A helical protein surface that mixes charged, polar and oily side chains poses a problem of compensation. A binder must cover hydrophobic groups while replacing the hydrogen bonds that polar groups give up when water is displaced. Here the target is an AraC/XylS-type helix-turn-helix domain-containing protein from Flavobacteriaceae, and the binder is a nanobody with three variable loops, CDR1, CDR2 and CDR3. All structures are predicted, and every outcome is computed from their interfaces, not measured.

Target sequence: MFPSSEVTTNNIDEIFLDKATKIIVNNISDVDFKQEDLLKEMGIGRSQLYRKINSLTGNNPSYFIRTIRLRYASDLLVQNKYSIKEVTHLSGFNSTAYFSKTFRELFNVTPSEYIEQHKKETE

Starting nanobody: QVQLVESGGGLVQAGGSLKVSCAASGRTFSNYAMAWFRQAPGKEREFVSGINWLGRTLYADSVKGRFTISRDNTKNTVSLQMDSLKPEDTAVYYCAAGRRYGVGVSDPDDMAYWGQGTQVTVSS

Residues are numbered sequentially along each chain, not by an antibody convention. Each trial edits the template, meaning the best design so far. The first template is the starting nanobody, which has no reliably predicted placement on the target.

## Trial 1: position 28

Changing threonine 28 to isoleucine in CDR1 reduces predicted binding. The edit keeps a branched side chain but removes its hydroxyl. Neither design docks reliably, so no particular contact can be blamed.

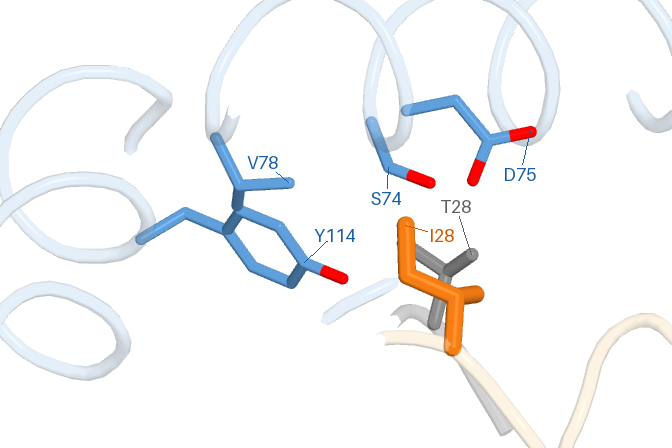
Threonine 28 to isoleucine with target Ser74, Asp75, Val78 and Tyr114; close-ups show the old side chain in gray, the new one in orange and target residues in blue. Dashes in these pictures mark polar contacts in a single prediction; the text follows the consensus of the predictions, so the two can differ.

## Trial 2: positions 52 and 53

Two CDR2 edits, asparagine 52 to isoleucine and tryptophan 53 to aspartate, together underperform in silico. One removes a polar amide, and the other trades a broad aromatic ring for a small acid. The binding geometry remains uncertain, and their effects cannot be separated.

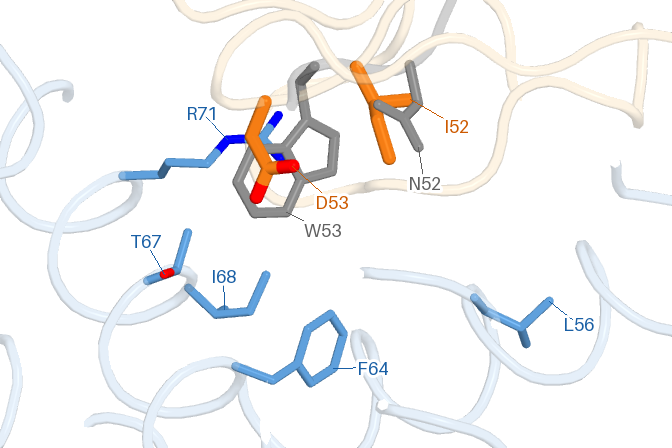
Asparagine 52 to isoleucine and tryptophan 53 to aspartate, with target Phe64, Thr67, Ile68 and Arg71.

## Trial 3: positions 99 and 106

Pairing arginine 99 to lysine with serine 106 to proline in CDR3 is computed to be unfavorable. Lysine preserves the charge, while proline restricts the backbone. Without a dependable model of the complex, the cause stays open.

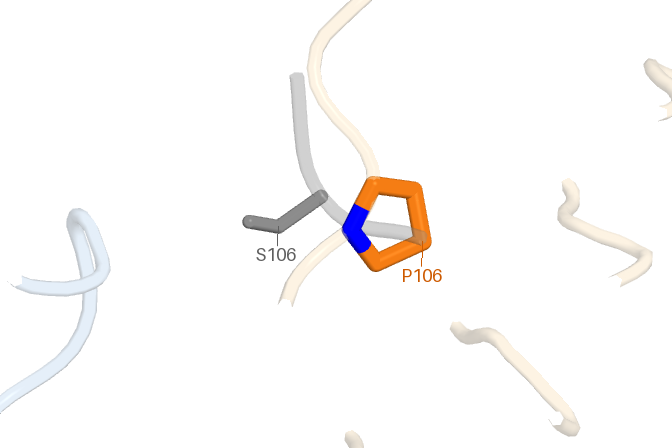
Serine 106 to proline, with the old binder laid onto the new pose and no target residue near enough to draw.

## Trial 4: positions 54 and 101

With leucine 54 to glutamate in CDR2 and tyrosine 101 to leucine in CDR3, the modelled interaction gets weaker. The pair adds a charge and removes an aromatic ring, but there are no trustworthy contacts to show which matters.

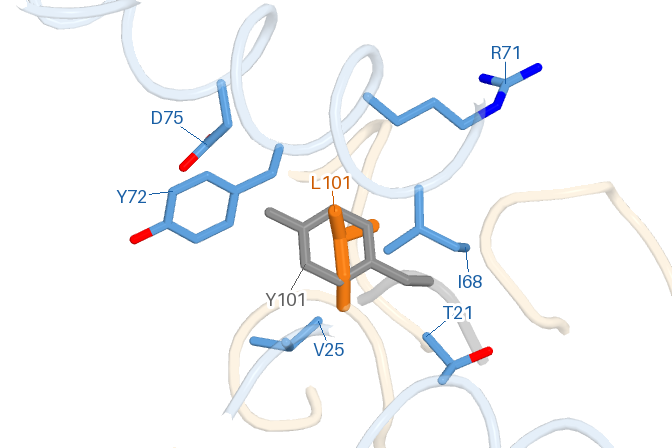
Tyrosine 101 to leucine, with target Val25, Arg71, Tyr72 and Asp75.

## Trial 5: position 103

Changing valine 103 to methionine in CDR3 leaves predicted binding essentially unchanged. The longer, more flexible hydrophobic side chain does not settle the nanobody on the target, and the template is kept.

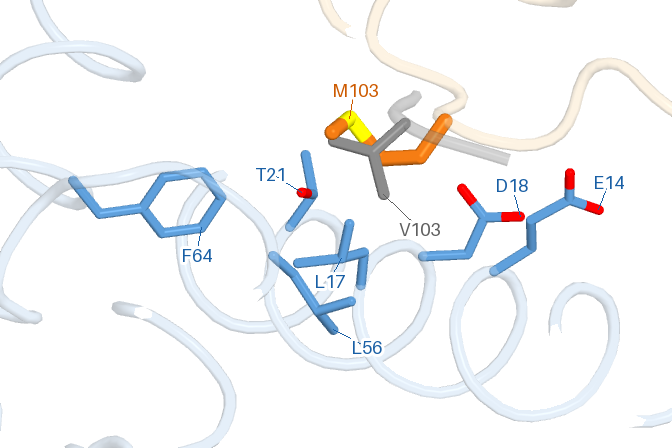
Valine 103 to methionine, with target Glu14, Leu17, Asp18 and Phe64.

## Trial 6: positions 103 and 105

The combination of valine 103 to aspartate and valine 105 to serine is predicted to be harmful. Both edits make CDR3 more polar. Lost hydrophobic surface is a possible reason, although the placement is too uncertain to confirm it.

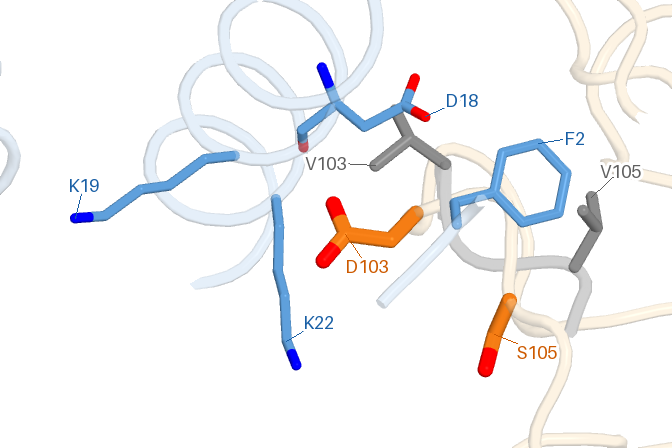
Valine 103 to aspartate and valine 105 to serine, with the old binder laid onto the new pose and target Phe2, Asp18, Lys19 and Lys22 drawn.

## Trial 7: position 106

Changing serine 106 to asparagine underperforms in silico. The side chain stays neutral and polar but grows larger. Again no reliable complex explains the result, and the starting sequence remains the template.

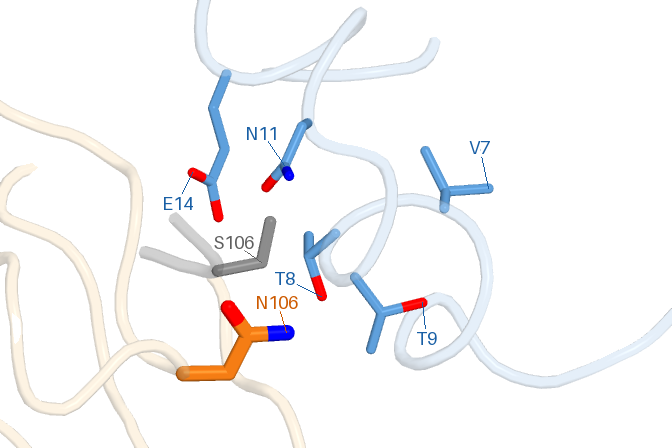
Serine 106 to asparagine, with target Thr9, Asn11 and Glu14.

## Trial 8: position 27

Changing arginine 27 to lysine in CDR1 improves predicted binding. The nanobody now takes up a well-defined position, with its Lys27 lying against target Val78 and Thr122 and donating a hydrogen bond to the Val78 backbone. Both side chains are positive, so shape is the likelier explanation: a compact amine on a flexible stalk may fit where a broad guanidinium group does not. This design becomes the template.

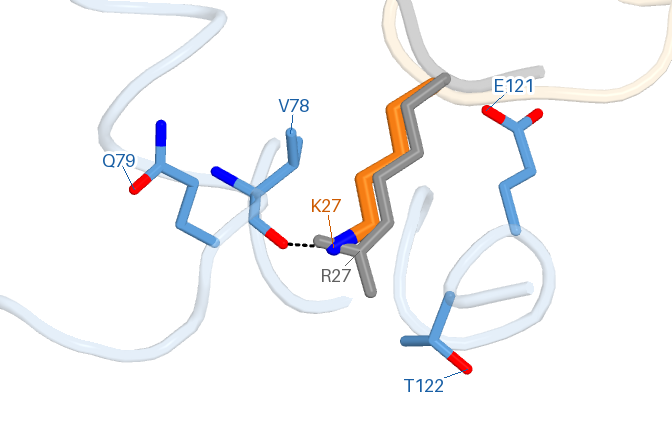
Arginine 27 to lysine, with target Val78, Gln79, Glu121 and Thr122.

## Trial 9: position 101

When tyrosine 101 is changed to arginine, the modelled interaction gets much weaker. The template's Tyr101 rests against target Val25, Arg71, Tyr72 and Asp75, and hydrogen bonds to Asp75. With arginine, the defined pose disappears. Although arginine could pair with the acid, it lacks the ring and would bring positive charge near target Arg71. The site appears to suit an aromatic group with a polar tip, consistent with the setback in trial 4, which included leucine here.

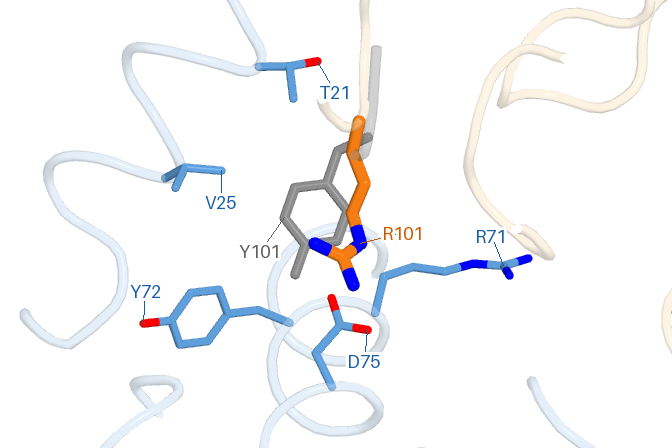
Tyrosine 101 to arginine, with the variant laid onto the earlier design's pose and target Val25, Arg71, Tyr72 and Asp75 drawn.

## Trial 10: position 30

Changing serine 30 to lysine in CDR1 is computed to be strongly unfavorable. Binder Ser30 hydrogen bonds to target Arg71 through both its backbone and its side chain, whereas the variant no longer docks reliably. Lysine cannot accept a hydrogen bond as a hydroxyl can, and it probably adds crowding and repulsion beside the arginine.

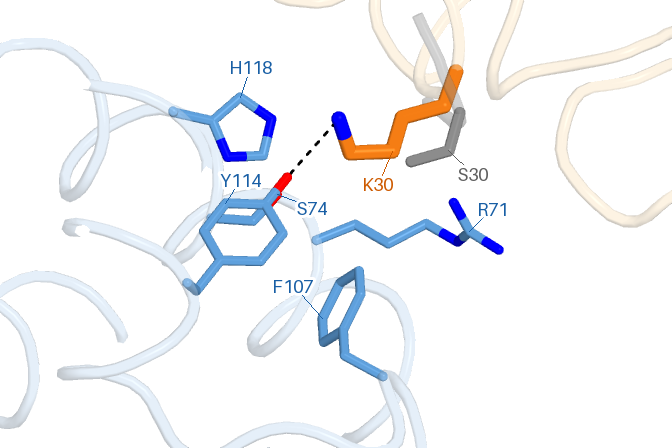
Serine 30 to lysine, with target Arg71, Ser74, Tyr114 and His118.

## Trial 11: position 106

Predicted binding is sharply reduced by serine 106 to aspartate. The template's serine hydrogen bonds to target Glu14, and the variant has no dependable placement. Aspartate would set one carboxylate against another. Since neutral asparagine also fares poorly in trial 7, size may contribute along with charge.

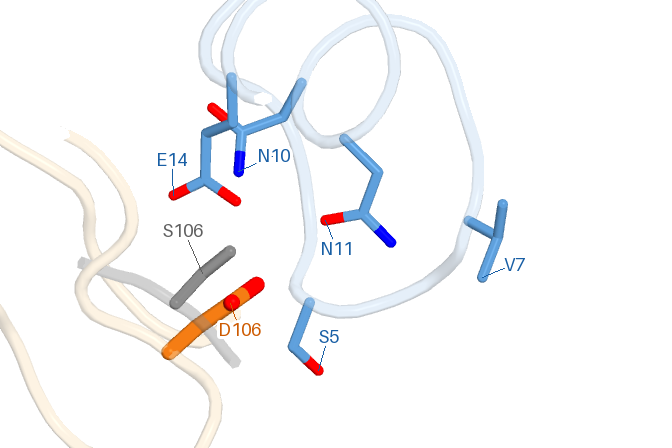
Serine 106 to aspartate, with target Asn10, Asn11 and Glu14.

## Trial 12: position 53

The edit of tryptophan 53 to leucine underperforms by a wide margin in silico. Binder Trp53 covers target Phe64, Thr67, Ile68 and Arg71, and without it the pose becomes uncertain. Leucine is also hydrophobic, so this patch probably needs the breadth of the indole ring, which the aspartate of trial 2 also lacks.

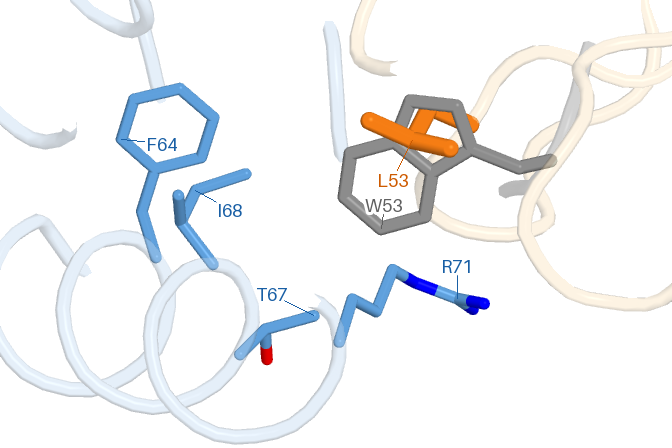
Tryptophan 53 to leucine, with target Phe64, Thr67, Ile68 and Arg71.

## Trial 13: position 27

Changing lysine 27 to histidine is predicted to be harmful. Histidine still touches target Val78 and Thr122 but loses the backbone hydrogen bond, perhaps because its reach is shorter. Elsewhere, binder Arg99 gains a salt bridge to target Asp18, while binder Leu58 leaves target Asn10 and binder Ser106 loses its bond to target Glu14. The cost may therefore be spread across the interface.

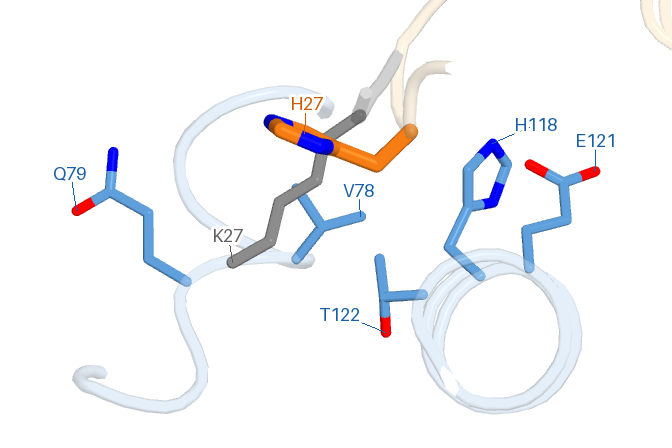
Lysine 27 to histidine, with target Val78, His118 and Thr122.

## Trial 14: positions 27 and 100

Combining lysine 27 to arginine with arginine 100 to proline greatly reduces predicted binding. In the template, Lys27 bonds to the backbone of target Val78, and Arg100 in CDR3 lies against target Asp75 in a salt bridge. The variant cannot be placed with confidence. Reversing trial 8 could be enough to explain this, though proline may also distort the loop.

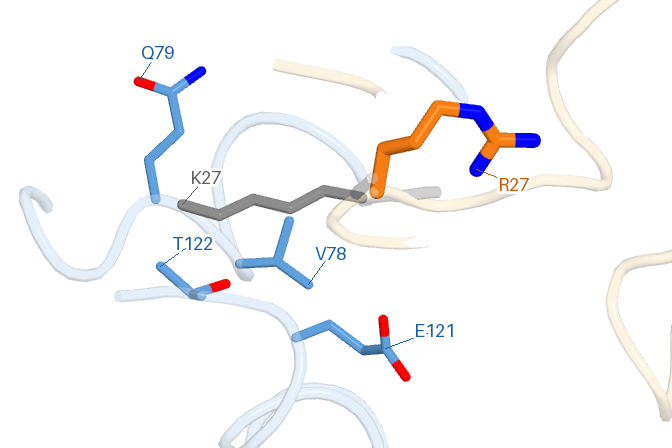
Lysine 27 to arginine, with target Val78, Gln79, Glu121 and Thr122.

## Trial 15: positions 103 and 104

With valine 103 to methionine and glycine 104 to asparagine, the modelled interaction gets much stronger. Binder Val103 touches target Glu14 and Leu17, whereas Met103 lies against Leu17, Asp18 and Phe64 and keeps the backbone hydrogen bond to Asp18. Binder Gly104 only grazes target Glu14 and Asp18, but Asn104 sits against Asp18. The larger side chains plausibly fill space along this helix.

The pose also shifts. Binder Arg56 gains a salt bridge to target Glu14, and binder Leu58 moves from target Asn10 to Thr9 and Asn11. Binder Val105 and Ser106 give up their hydrogen bonds to Glu14. Methionine alone makes little difference in trial 5, but that design lacks Lys27, so neither edit can take sole credit. Both enter the template.

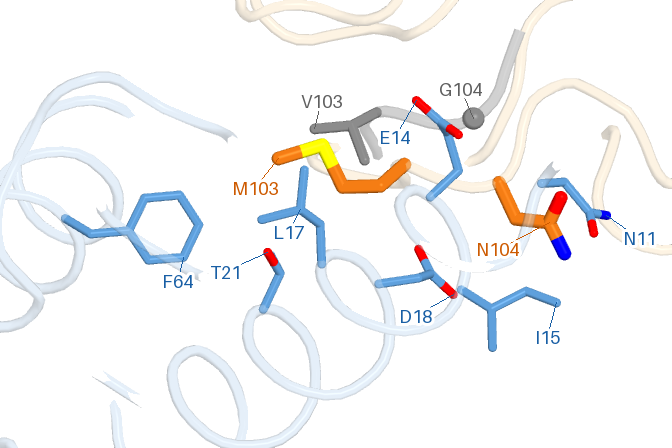
Valine 103 to methionine and glycine 104 to asparagine, with target Glu14, Leu17, Asp18 and Phe64.

## Trial 16: position 106

Changing serine 106 to alanine is computed to be favorable. In the shifted pose, the serine hydrogen bonds to target Asn11. Alanine simply rests against that residue, and binder Asn104 takes over as its hydrogen-bond partner. The gain comes even though binder Arg56 loses contact with target Leu56 and binder Arg99 loses a salt bridge to target Asp18. Given the poorer results with larger residues here, a small side chain seems to matter more than a hydroxyl. Ala106 is carried forward.

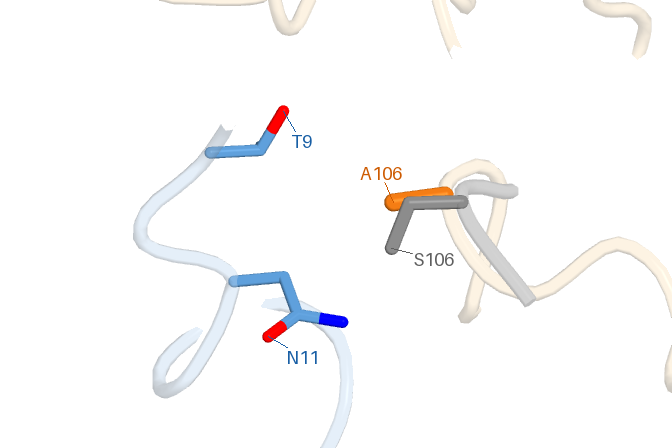
Serine 106 to alanine, with target Thr9 and Asn11.

## Trial 17: position 100

Changing arginine 100 to leucine is predicted to be harmless, with no clear gain. Leucine keeps the contact with target Asp75 but cannot form the salt bridge. That ion pair apparently contributes little, perhaps because other binder residues already hydrogen bond to Asp75. The template retains arginine.

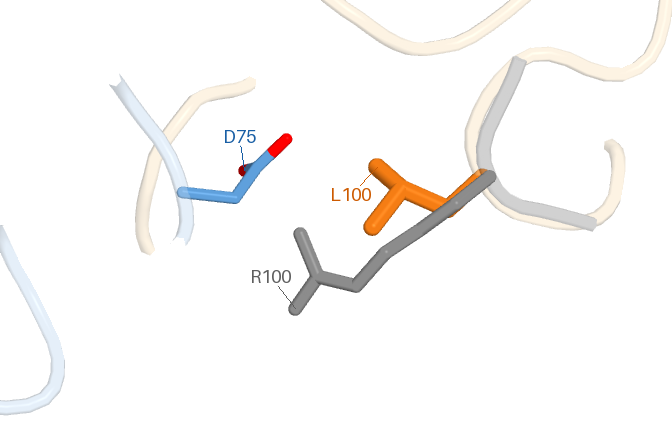
Arginine 100 to leucine, with target Asp75.

## The resulting design and its target

The best design is the template from trial 16, which carries arginine 27 to lysine, valine 103 to methionine, glycine 104 to asparagine and serine 106 to alanine. It far outperforms the starting nanobody in silico, and its interface is predicted with confidence.

Final nanobody: QVQLVESGGGLVQAGGSLKVSCAASGKTFSNYAMAWFRQAPGKEREFVSGINWLGRTLYADSVKGRFTISRDNTKNTVSLQMDSLKPEDTAVYYCAAGRRYGMNVADPDDMAYWGQGTQVTVSS

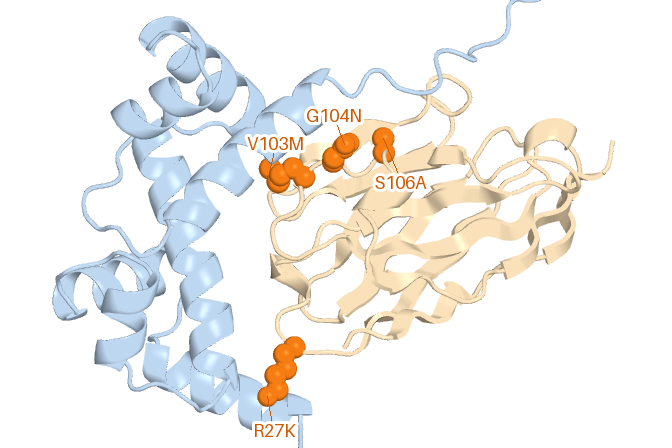
The final complex, with the target in pale blue, the binder in pale orange and side chains that differ from the start as orange spheres.

Around target Arg71 and Asp75, the predictions favor aromatic cover together with neutral hydrogen-bonding groups. Binder Trp53 lies on target Ile68 and Arg71, while binder Tyr101 lies on Arg71 and Tyr72 and bonds to Asp75. In CDR1, Ser30 bonds to target Arg71, Thr28 to Asp75, and Asn31 to both. Beside them, lysine is preferred at binder position 27, where it reaches the backbone of target Val78.

Toward the target's N-terminus, the models favor methionine at binder position 103 against Leu17 and Asp18, paired with asparagine at 104 and a small alanine at 106, both meeting Asn11. Binder Arg56 forms salt bridges with target Asp13 and Glu14, and the framework residues Phe47 and Asp61 touch target Thr9 and Thr8, though these contacts are untested. So are the remaining like-charge approaches, binder Arg99 to target Lys22 and binder Asp110 to target Asp18.

The predictions argue against losing the rings at binder positions 53 and 101, placing positive charge at 30 or 101, and using a larger or acidic residue at 106. Position 100 is more permissive, accepting leucine as readily as arginine. Overall, they favor side chains that fit their local space and supply well-placed hydrogen bonds over those that merely offer an opposite charge.